# Fitting an antibody to the loops and strands of a WD40 repeat protein

How do you grip a surface where leucines and prolines lie among charged side chains and exposed backbone? The greasy parts call for close packing, while polar groups that give up water need new partners. That is the problem posed by this site on a WD40 repeat domain-containing protein from Streptomyces.

The target sequence is: MTGHTGAVRCVTFSPDGQLVASTGDDATVRFWSPVAGRPLGKPLTGHHGPVTGVSFAPNGGLLSTTGTDRTLRLWPHPAI

Our starting binder is an antibody Fv: VH: QVQLKESGPGLVAPSQSLSITCTVSGFSLSDYAVNWVRQPPGKGLEWLGMIKSGGSTSYNSALKSRLSISKDNSKSQVFLKMNSLHTDDTARYYCARQEANYLEYWGQGTTLTVSS VL: DIQMTQSPASLSASVGETVTITCRASGNIYNALAWYQQKQGKSPQLLVYYGSRLDDGVPSRFSGSGSGTQYSLKINSLQPEDFGSYYCQHLFLTPYTFGGGTKLEIK

The predicted pose of the binder on its target:
């Protein structure tokens, strides 16, 4: 599974195990099917610099990301 | 190439049941959610429900007592069933593959007419 | 359930004009908003995802904006092929409701 154009910083499973989220030095958040091992949808952009962390909300609606741009951002949880 | 194609009975009497099949190609139903959307003649789009890759479903709140969505991954088919049909259920019915938080690939739709 | 209020319901405009269509969500949808174009007799086609991002192949005269509960689709310098119907949809939490639509007609 490749797609980031730099180091991958963080990876996590969604609470239901249906998704993998990854973050990287390319300032993107990417989603993957763990079964198929392939990308889902288009990368999320918005951070100005490496994205260093990602976490899914336990109730399933949101994920949060942190970056070296000193921001925390909220994103809708993609469905799969 | 990603394709979805709906097929259904075309014409059904009131109070009967509907079954529409979405046949997909170019992707696996184990990897993507599929949504059902309808459009009555001259009217807007109405979301009916969806089935996730793992098989869980969600439905339009107003219609959920009459709707059932299921699939057969090995046949690449998704099924929409609707009971107790009314003439107001006359519409074009679409299936669409969900890509994260948007619907990028749609079928051409199939028309259902509910008339006695 | 989150409802989408889309306005205007219909709009007449001339080629070369700029138009704006709006959608208001009844609760925060965190940019989980898509815009679709539907031409007469055709399936809907994705224009914008995540509130502001253009799908591949969509002309740059289309732009999406907004956040939270307020979203807009702007079409600069209308072309003849832009006339048709437009719908917003949220895909935050099910049910994934559509706006009521906007019919864009040539003046």
């Amino acid at each position: 599974m490749t797609g980031h154009t730099g180091a991958v910083r963080c990876v996590t499973f969604s609470p239901d195990g249906q998704l993998v989220a990854s973050t990287g030095d390319d300032a993107t958040v990417r989603f993957w099917s763990p079964v198929a091992g392939r990308p889902l949808g288009k990368p999320l952009t918005g951070h100005h610099g490496p994205v260093t962390g990602v976490s899914f909300a336990p109730n399933g609606g949101l994920l949060s990301t942190t970056g070296t741009d000193r921001t925390l951002r909220l994103w809708p949880h993609p469905a799969i | 190439q990603v394709q979805l194609k709906e097929s259904g009975p075309g014409l059904v009497a009131p109070s009967q049941s509907l079954s529409i099949t979405c046949t997909v190609s170019g992707f696996s139903l184990s990897d993507y959610a599929v949504n059902w959307v309808r459009q009555p003649p001259g009217k807007g789009l109405e979301w009916l429900g969806m089935i996730k890759s793992g098989g869980s479903t969600s439905y339009n709140s107003a219609l959920k007592s009459r709707l059932s969505i299921s699939k057969d991954n090995s046949k690449s088919q998704v099924f929409l069933k609707m009971n107790s049909l009314h003439t107001d259920d006359t519409a074009r019915y679409y299936c669409a593959r969900q890509e994260a938080n948007y619907l990028e690939y749609w079928g051409q739709g199939t028309t259902l007419t509910v008339s006695s | 359930d989150i409802q989408m209020t889309q306005s205007p319901a219909s709009l007449s405009a001339s080629v070369g004009e700029t138009v704006t269509i709006t959608c208001r969500a009844s609760g925060n949808i965190y940019n989980a908003l898509a815009w679709y174009q539907q031409k007469q007799g055709k399936s809907p086609q994705l224009l914008v995802y995540y509130g502001s991002r253009l799908d591949d192949g969509v002309p740059s005269r289309f732009s999406g904006s907004g956040s939270g509960t307020q979203y807009s689709l702007k079409i600069n310098s209308l072309q003849p092929e832009d006339f048709g119907s437009y719908y917003c949809q949220h895909l935050f939490l099910t049910p994934y409701t559509f706006g009521g639509g906007t019919k864009l007609e040539i003046k």

Residues are numbered sequentially along each chain, rather than by an antibody convention. All structures and outcomes here are computed, not measured. Each step makes one or more swaps in the running best, initially the starting antibody, and is compared with it.

## Step 1: heavy D31Y

If heavy D31Y is made, the binder is predicted to bind equally well. In CDR-H1, the aspartate's salt bridge to target R38 gives way to a ring lying against target V35 and A36. The trade looks even, and the starting design stays.

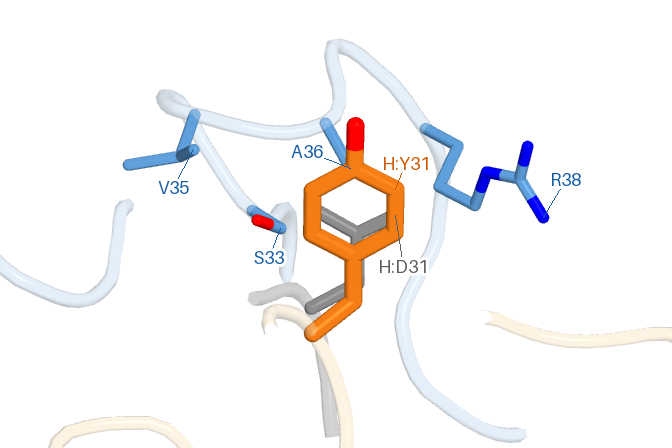
Heavy D31Y near target S33, V35, A36 and R38, with the old side chain gray, the new one orange and the target blue. Each close-up shows one of several predicted models, with close polar atoms joined by dashes; the text counts only contacts that most of the models share.

## Step 2: heavy K52R/G54R

The heavy K52R/G54R variant shows better predicted binding. In CDR-H2, R52 keeps the lysine's contact with target I80, while R54 rests against and hydrogen-bonds to target Q18, which glycine only grazed. Light D56 also gains a salt bridge to target K42. Neither swap can claim the credit alone, and both enter the running best.

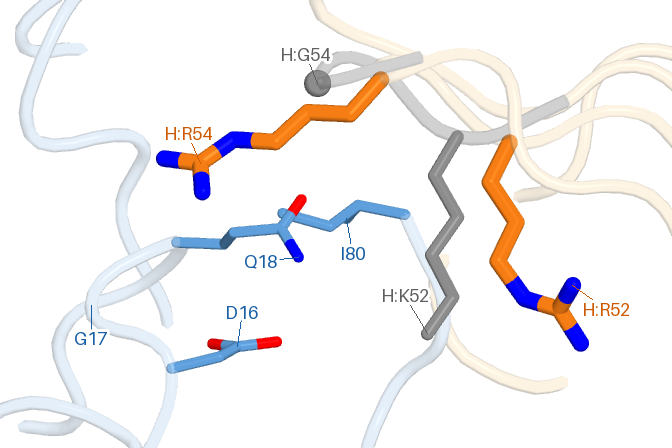
Heavy K52R/G54R with target D16, G17, Q18 and I80.

## Step 3: heavy N101V

According to the prediction, heavy N101V makes the binder worse at holding the target. Valine preserves this CDR-H3 position's contact with target P76 but cannot replace the amide's hydrogen bond to the target H77 backbone. Heavy A100's backbone bond to target A79 goes too, suggesting that asparagine helps position the loop.

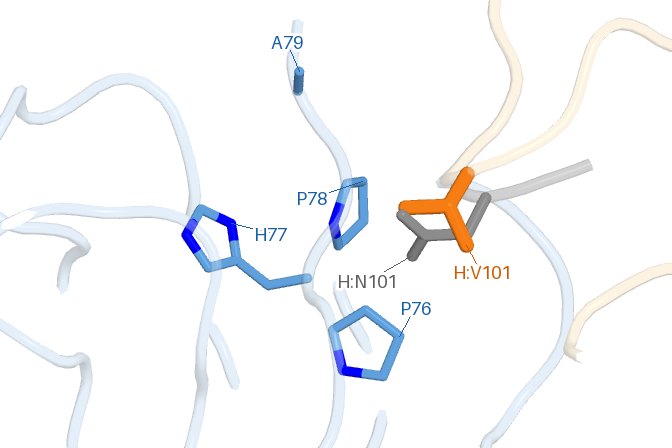
Heavy N101V with target P76, H77, P78 and A79.

## Step 4: heavy R54S/A100I

With heavy R54S/A100I, the binder is expected to bind worse. Serine lets go of target Q18. In CDR-H3, isoleucine reaches target F31 and L40, but the backbone bonds to target A79 and, from heavy N101, to target H77 disappear. Either swap could be responsible.

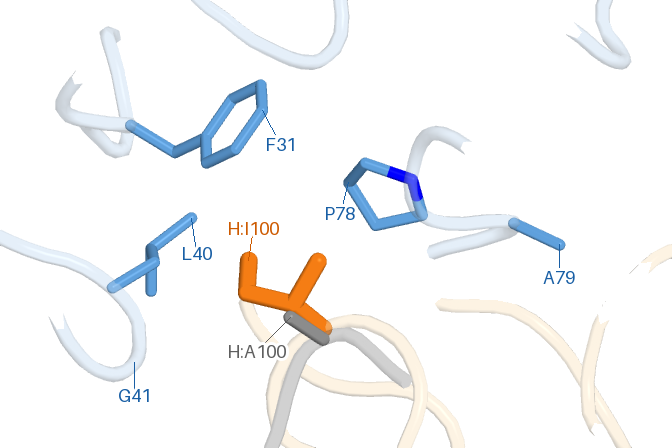
Heavy A100I with target F31, L40, G41, P78 and A79.

## Step 5: heavy D31E, light Y50I

The variant with heavy D31E and light Y50I shows poorer modelled binding. Glutamate keeps the salt bridge to target R38 and adds contact with target A36, though heavy Y32 leaves target L40. In CDR-L2, isoleucine only skims target L44 and P76, which tyrosine covered. Lost packing is a plausible cause.

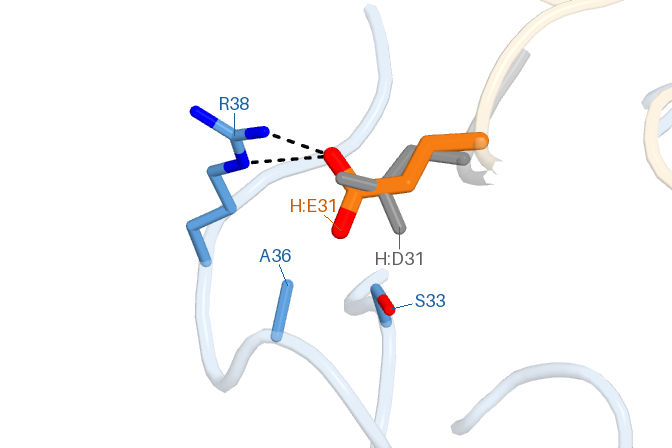
Heavy D31E with target S33, A36 and R38.

## Step 6: heavy R54E, light F92W

The prediction is that heavy R54E with light F92W leaves the hold on the target about the same. In CDR-L3, tryptophan keeps target L62, adds target P76 and hydrogen-bonds to the target G61 backbone. Meanwhile, glutamate nearly abandons target Q18, and heavy-chain contacts with target R38, L40 and I80 vanish. Gains and losses may cancel, and neither swap is kept.

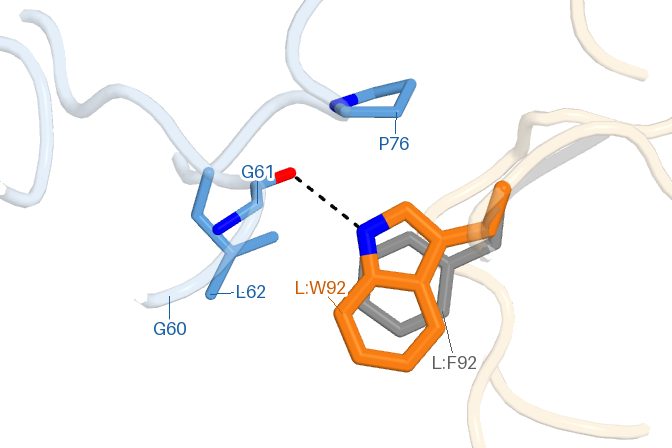
Light F92W with target G60, G61, L62 and P76.

## Step 7: light R53Q

If light R53Q is made, the binder is predicted to bind better. Like arginine, glutamine at this CDR-L2 position hydrogen-bonds to both side chain and backbone of target T45, but it also settles against target L44. A shorter, neutral amide seems to fit this stretch more closely. It joins the running best.

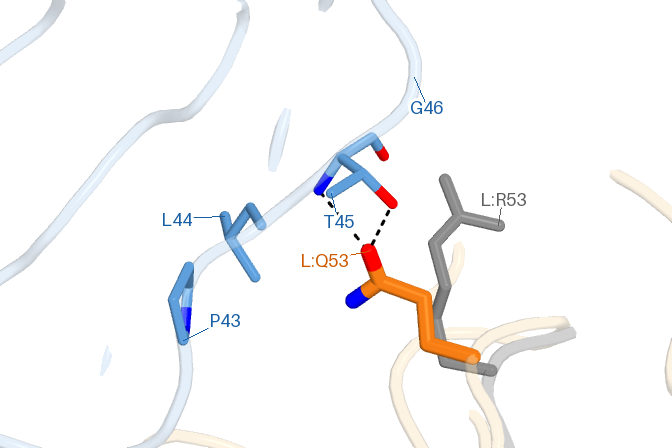
Light R53Q with target P43, L44, T45 and G46.

## Step 8: light Y50E

The light Y50E variant shows far poorer predicted binding. Glutamate still meets target L44 but loses target P76, while light Q53 slips off target L44 and heavy A100 loses its bond to target A79. Putting a charge against this greasy patch probably costs water contacts that nothing repays.

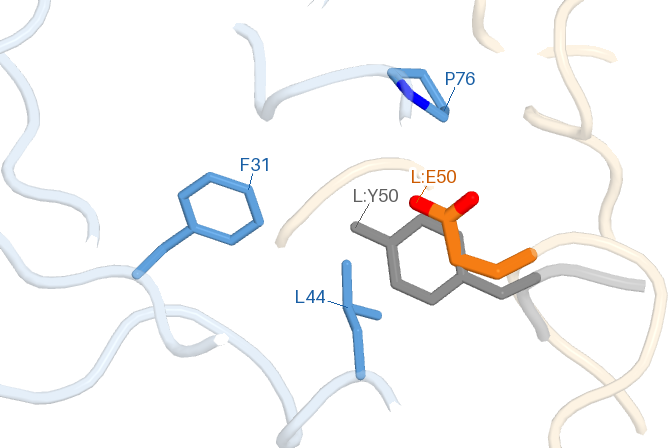
Light Y50E with target F31, L44 and P76.

## Step 9: heavy S53Q, light Y49R

According to the prediction, heavy S53Q with light Y49R weakens the hold. Glutamine touches target I80 but gives up serine's backbone hydrogen bond to it. Arginine replaces a framework tyrosine against target K42, bringing like charges together, and light Q53 loses target L44. Both swaps could contribute.

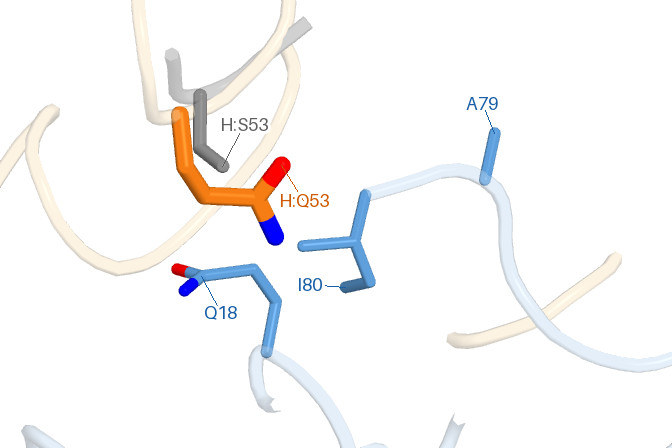
Heavy S53Q with target Q18, A79 and I80.

## Step 10: heavy D31Y, light L91S

Make heavy D31Y and light L91S together, and the binder is expected to bind better. Tyrosine again exchanges target R38 for V35 and A36, while heavy S53 and Q98 gain packing with target I80 and A79, respectively. Neither leucine nor serine at light 91, in CDR-L3, holds a lasting target contact. Since D31Y was neutral in an earlier background, the benefit may depend on context. Both swaps carry forward.

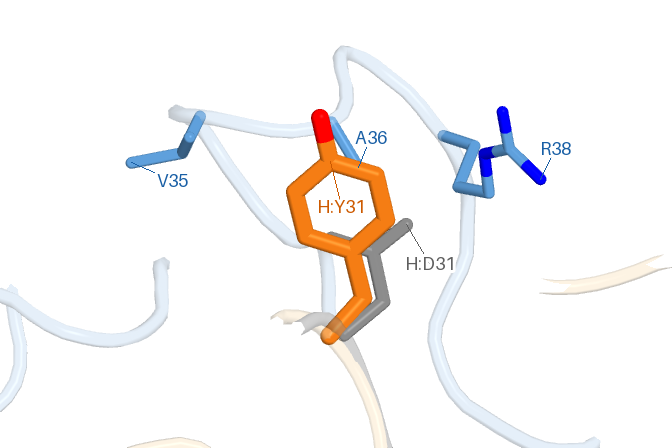
Heavy D31Y with target V35, A36 and R38.

## Step 11: light A32G

The light A32G variant shows better computed binding. Removing this CDR-L1 methyl group loosens contact with target P76, which light Y50 also releases. In return, light Y30 and N31 reach target W75, and heavy A100 meets target L40. Glycine may give its neighbors room to settle, and it enters the running best.

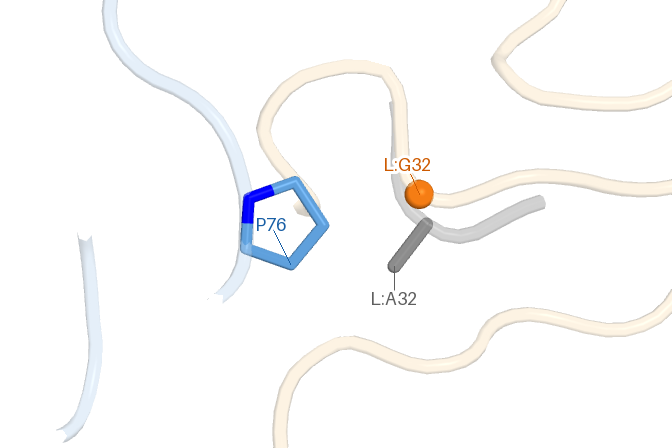
Light A32G with target P76.

## Step 12: light Y50R

In the prediction, light Y50R makes the binder worse at holding the target. Arginine keeps target L44 and adds hydrogen bonds to the backbone of target K42 and P43. However, heavy R54 loses its bond to target Q18, and heavy A100 leaves target L40. A flexible, charged chain appears a poor substitute for the flat ring.

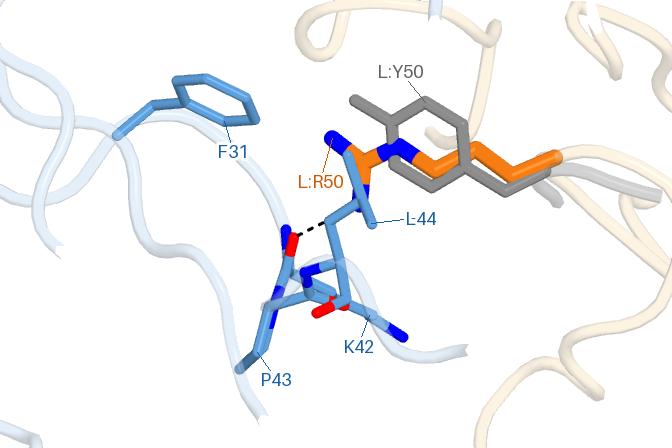
Light Y50R with target F31, K42, P43 and L44.

## Step 13: heavy R54L

If heavy R54L is made, the binder is predicted to bind about as well. Leucine lies against target Q18 without arginine's hydrogen bond, so that bond seems dispensable. The running best retains arginine.

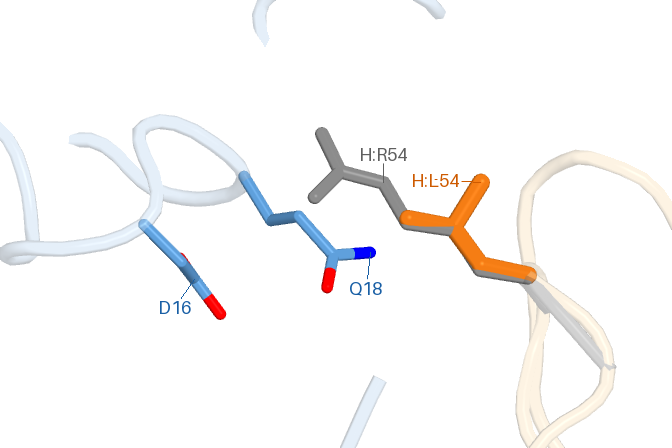
Heavy R54L with target D16 and Q18.

## Step 14: heavy A100F

The heavy A100F variant shows far poorer modelled binding. The ring adds target F31, G41 and P78 to alanine's contact with target L40, but the backbone bond to target A79 breaks. Heavy Y31, S53 and Q98 also lose packing. The bulk likely pushes the surrounding loops out of place.

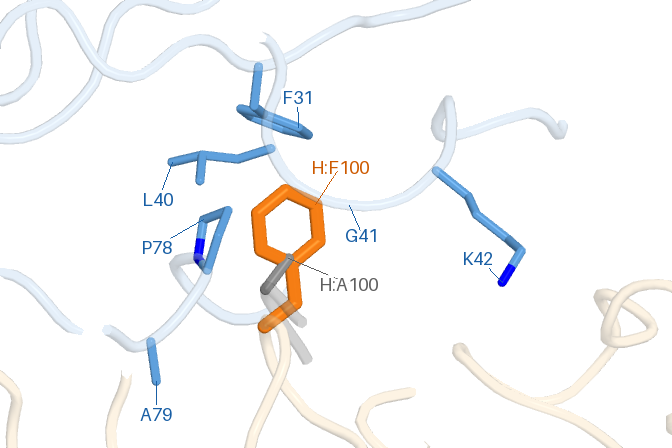
Heavy A100F with target F31, L40, G41, K42, P78 and A79.

## Step 15: heavy N101D/Y102F

According to the prediction, heavy N101D/Y102F makes the hold far worse. Aspartate lacks asparagine's donor group and loses the bond to the target H77 backbone. Phenylalanine touches target G41 and K42 but, with no hydroxyl, drops tyrosine's bond to the latter's backbone. These small CDR-H3 changes probably strand polar groups, though their separate costs are unknown.

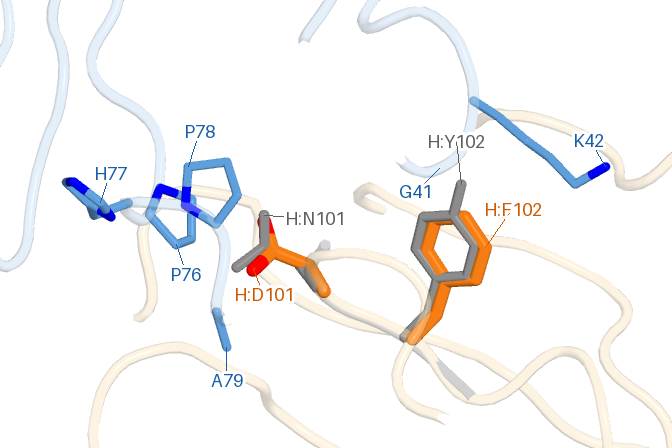
Heavy N101D/Y102F with target G41, K42, P76, H77, P78 and A79.

## Step 16: light D55E/S91L

With light D55E/S91L, the binder is expected to bind equally well. The longer CDR-L2 acid preserves the salt bridge to target K42, and leucine, like serine, merely brushes target P76. Restoring leucine here has no clear cost, which cautions against crediting serine alone for step 10. The running best is unchanged.

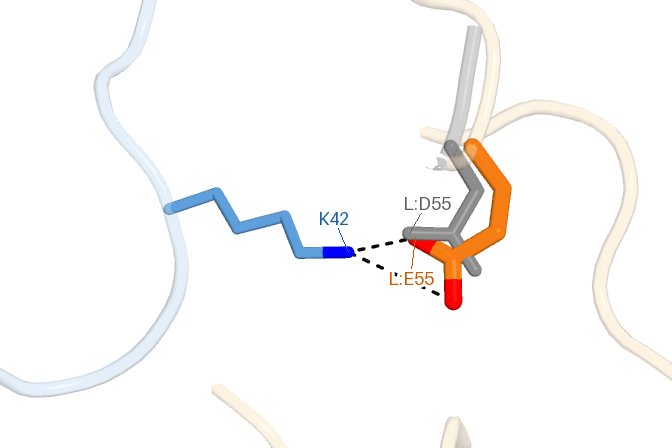
Light D55E with target K42.

## Step 17: light Q53R

The light Q53R variant shows poorer predicted binding. Arginine still bonds to the target T45 side chain, but loses glutamine's contact with target L44 and its bonds to the backbone of target P43 and T45. This reversal supports step 7.

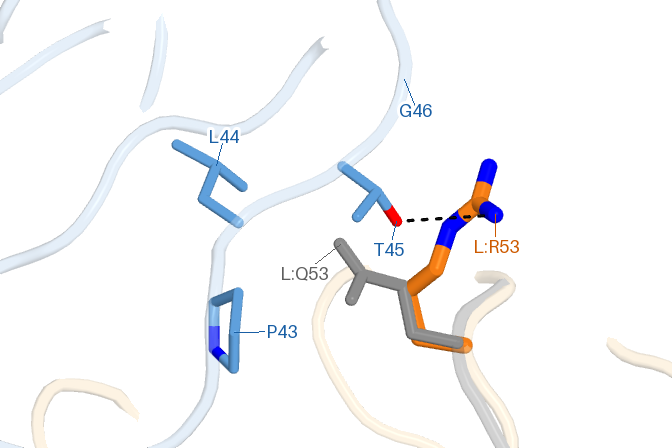
Light Q53R with target P43, L44, T45 and G46.

## Step 18: heavy A100M

The prediction has heavy A100M making the binder far worse at holding the target. Methionine adds target F31, G41 and P78 and even keeps the backbone bond to target A79, while heavy S53 loses target I80. These contacts do not explain so large a drop, though crowding would fit every larger residue tried here.

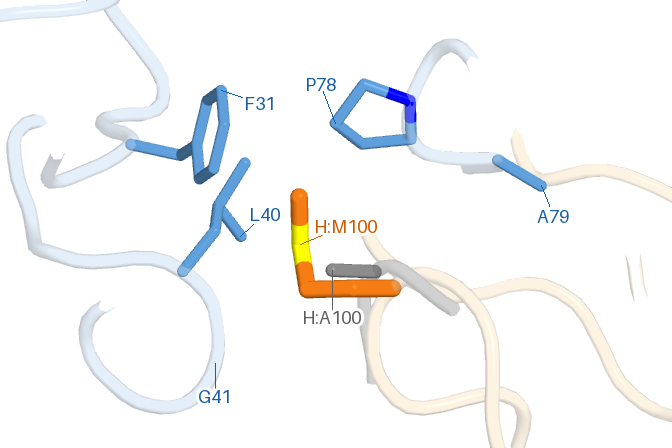
Heavy A100M with target F31, L40, G41, P78 and A79.

## The final design

The overall best comes from step 11 and carries heavy D31Y/K52R/G54R and light A32G/R53Q/L91S. It is predicted to bind far better than the start, with a confidently modelled interface.

Its sequence is: VH: QVQLKESGPGLVAPSQSLSITCTVSGFSLSYYAVNWVRQPPGKGLEWLGMIRSRGSTSYNSALKSRLSISKDNSKSQVFLKMNSLHTDDTARYYCARQEANYLEYWGQGTTLTVSS VL: DIQMTQSPASLSASVGETVTITCRASGNIYNGLAWYQQKQGKSPQLLVYYGSQLDDGVPSRFSGSGSGTQYSLKINSLQPEDFGSYYCQHSFLTPYTFGGGTKLEIK

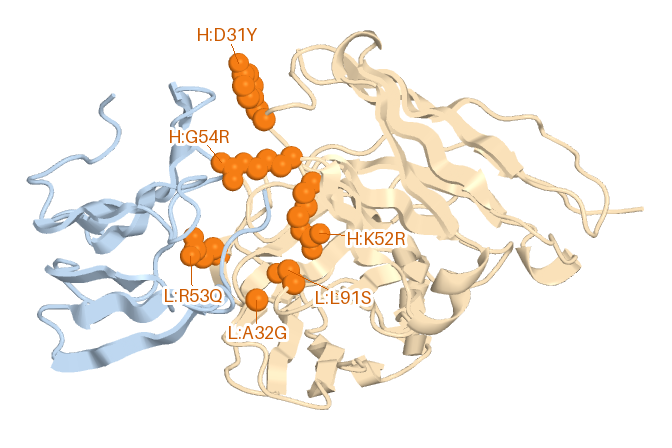
The final complex, with the target pale blue, the binder pale orange and side chains that differ from the start as orange spheres.

## What this target wants

The predictions favor a CDR-H3 that pairs with exposed backbone: small alanine at heavy 100 by target A79, asparagine at heavy 101 for target H77, and tyrosine at heavy 102 for target K42, though that last was never changed alone. Heavy E104 and light D55 and D56 surround the same lysine with negative charge.

On the light chain, they favor an aromatic ring at 50 against target L44, a neutral amide at 53 along target P43 to T45, and glycine at 32, with light Y30 and F92 covering target L62. Heavy 31 and 54 are more forgiving, accepting charged or uncharged side chains.

The predictions argue against bulk at heavy 100, losing the donor at heavy 101, either charge at light 50, and arginine at light 53. On this surface, extra contacts seem to help only when the surrounding fit survives.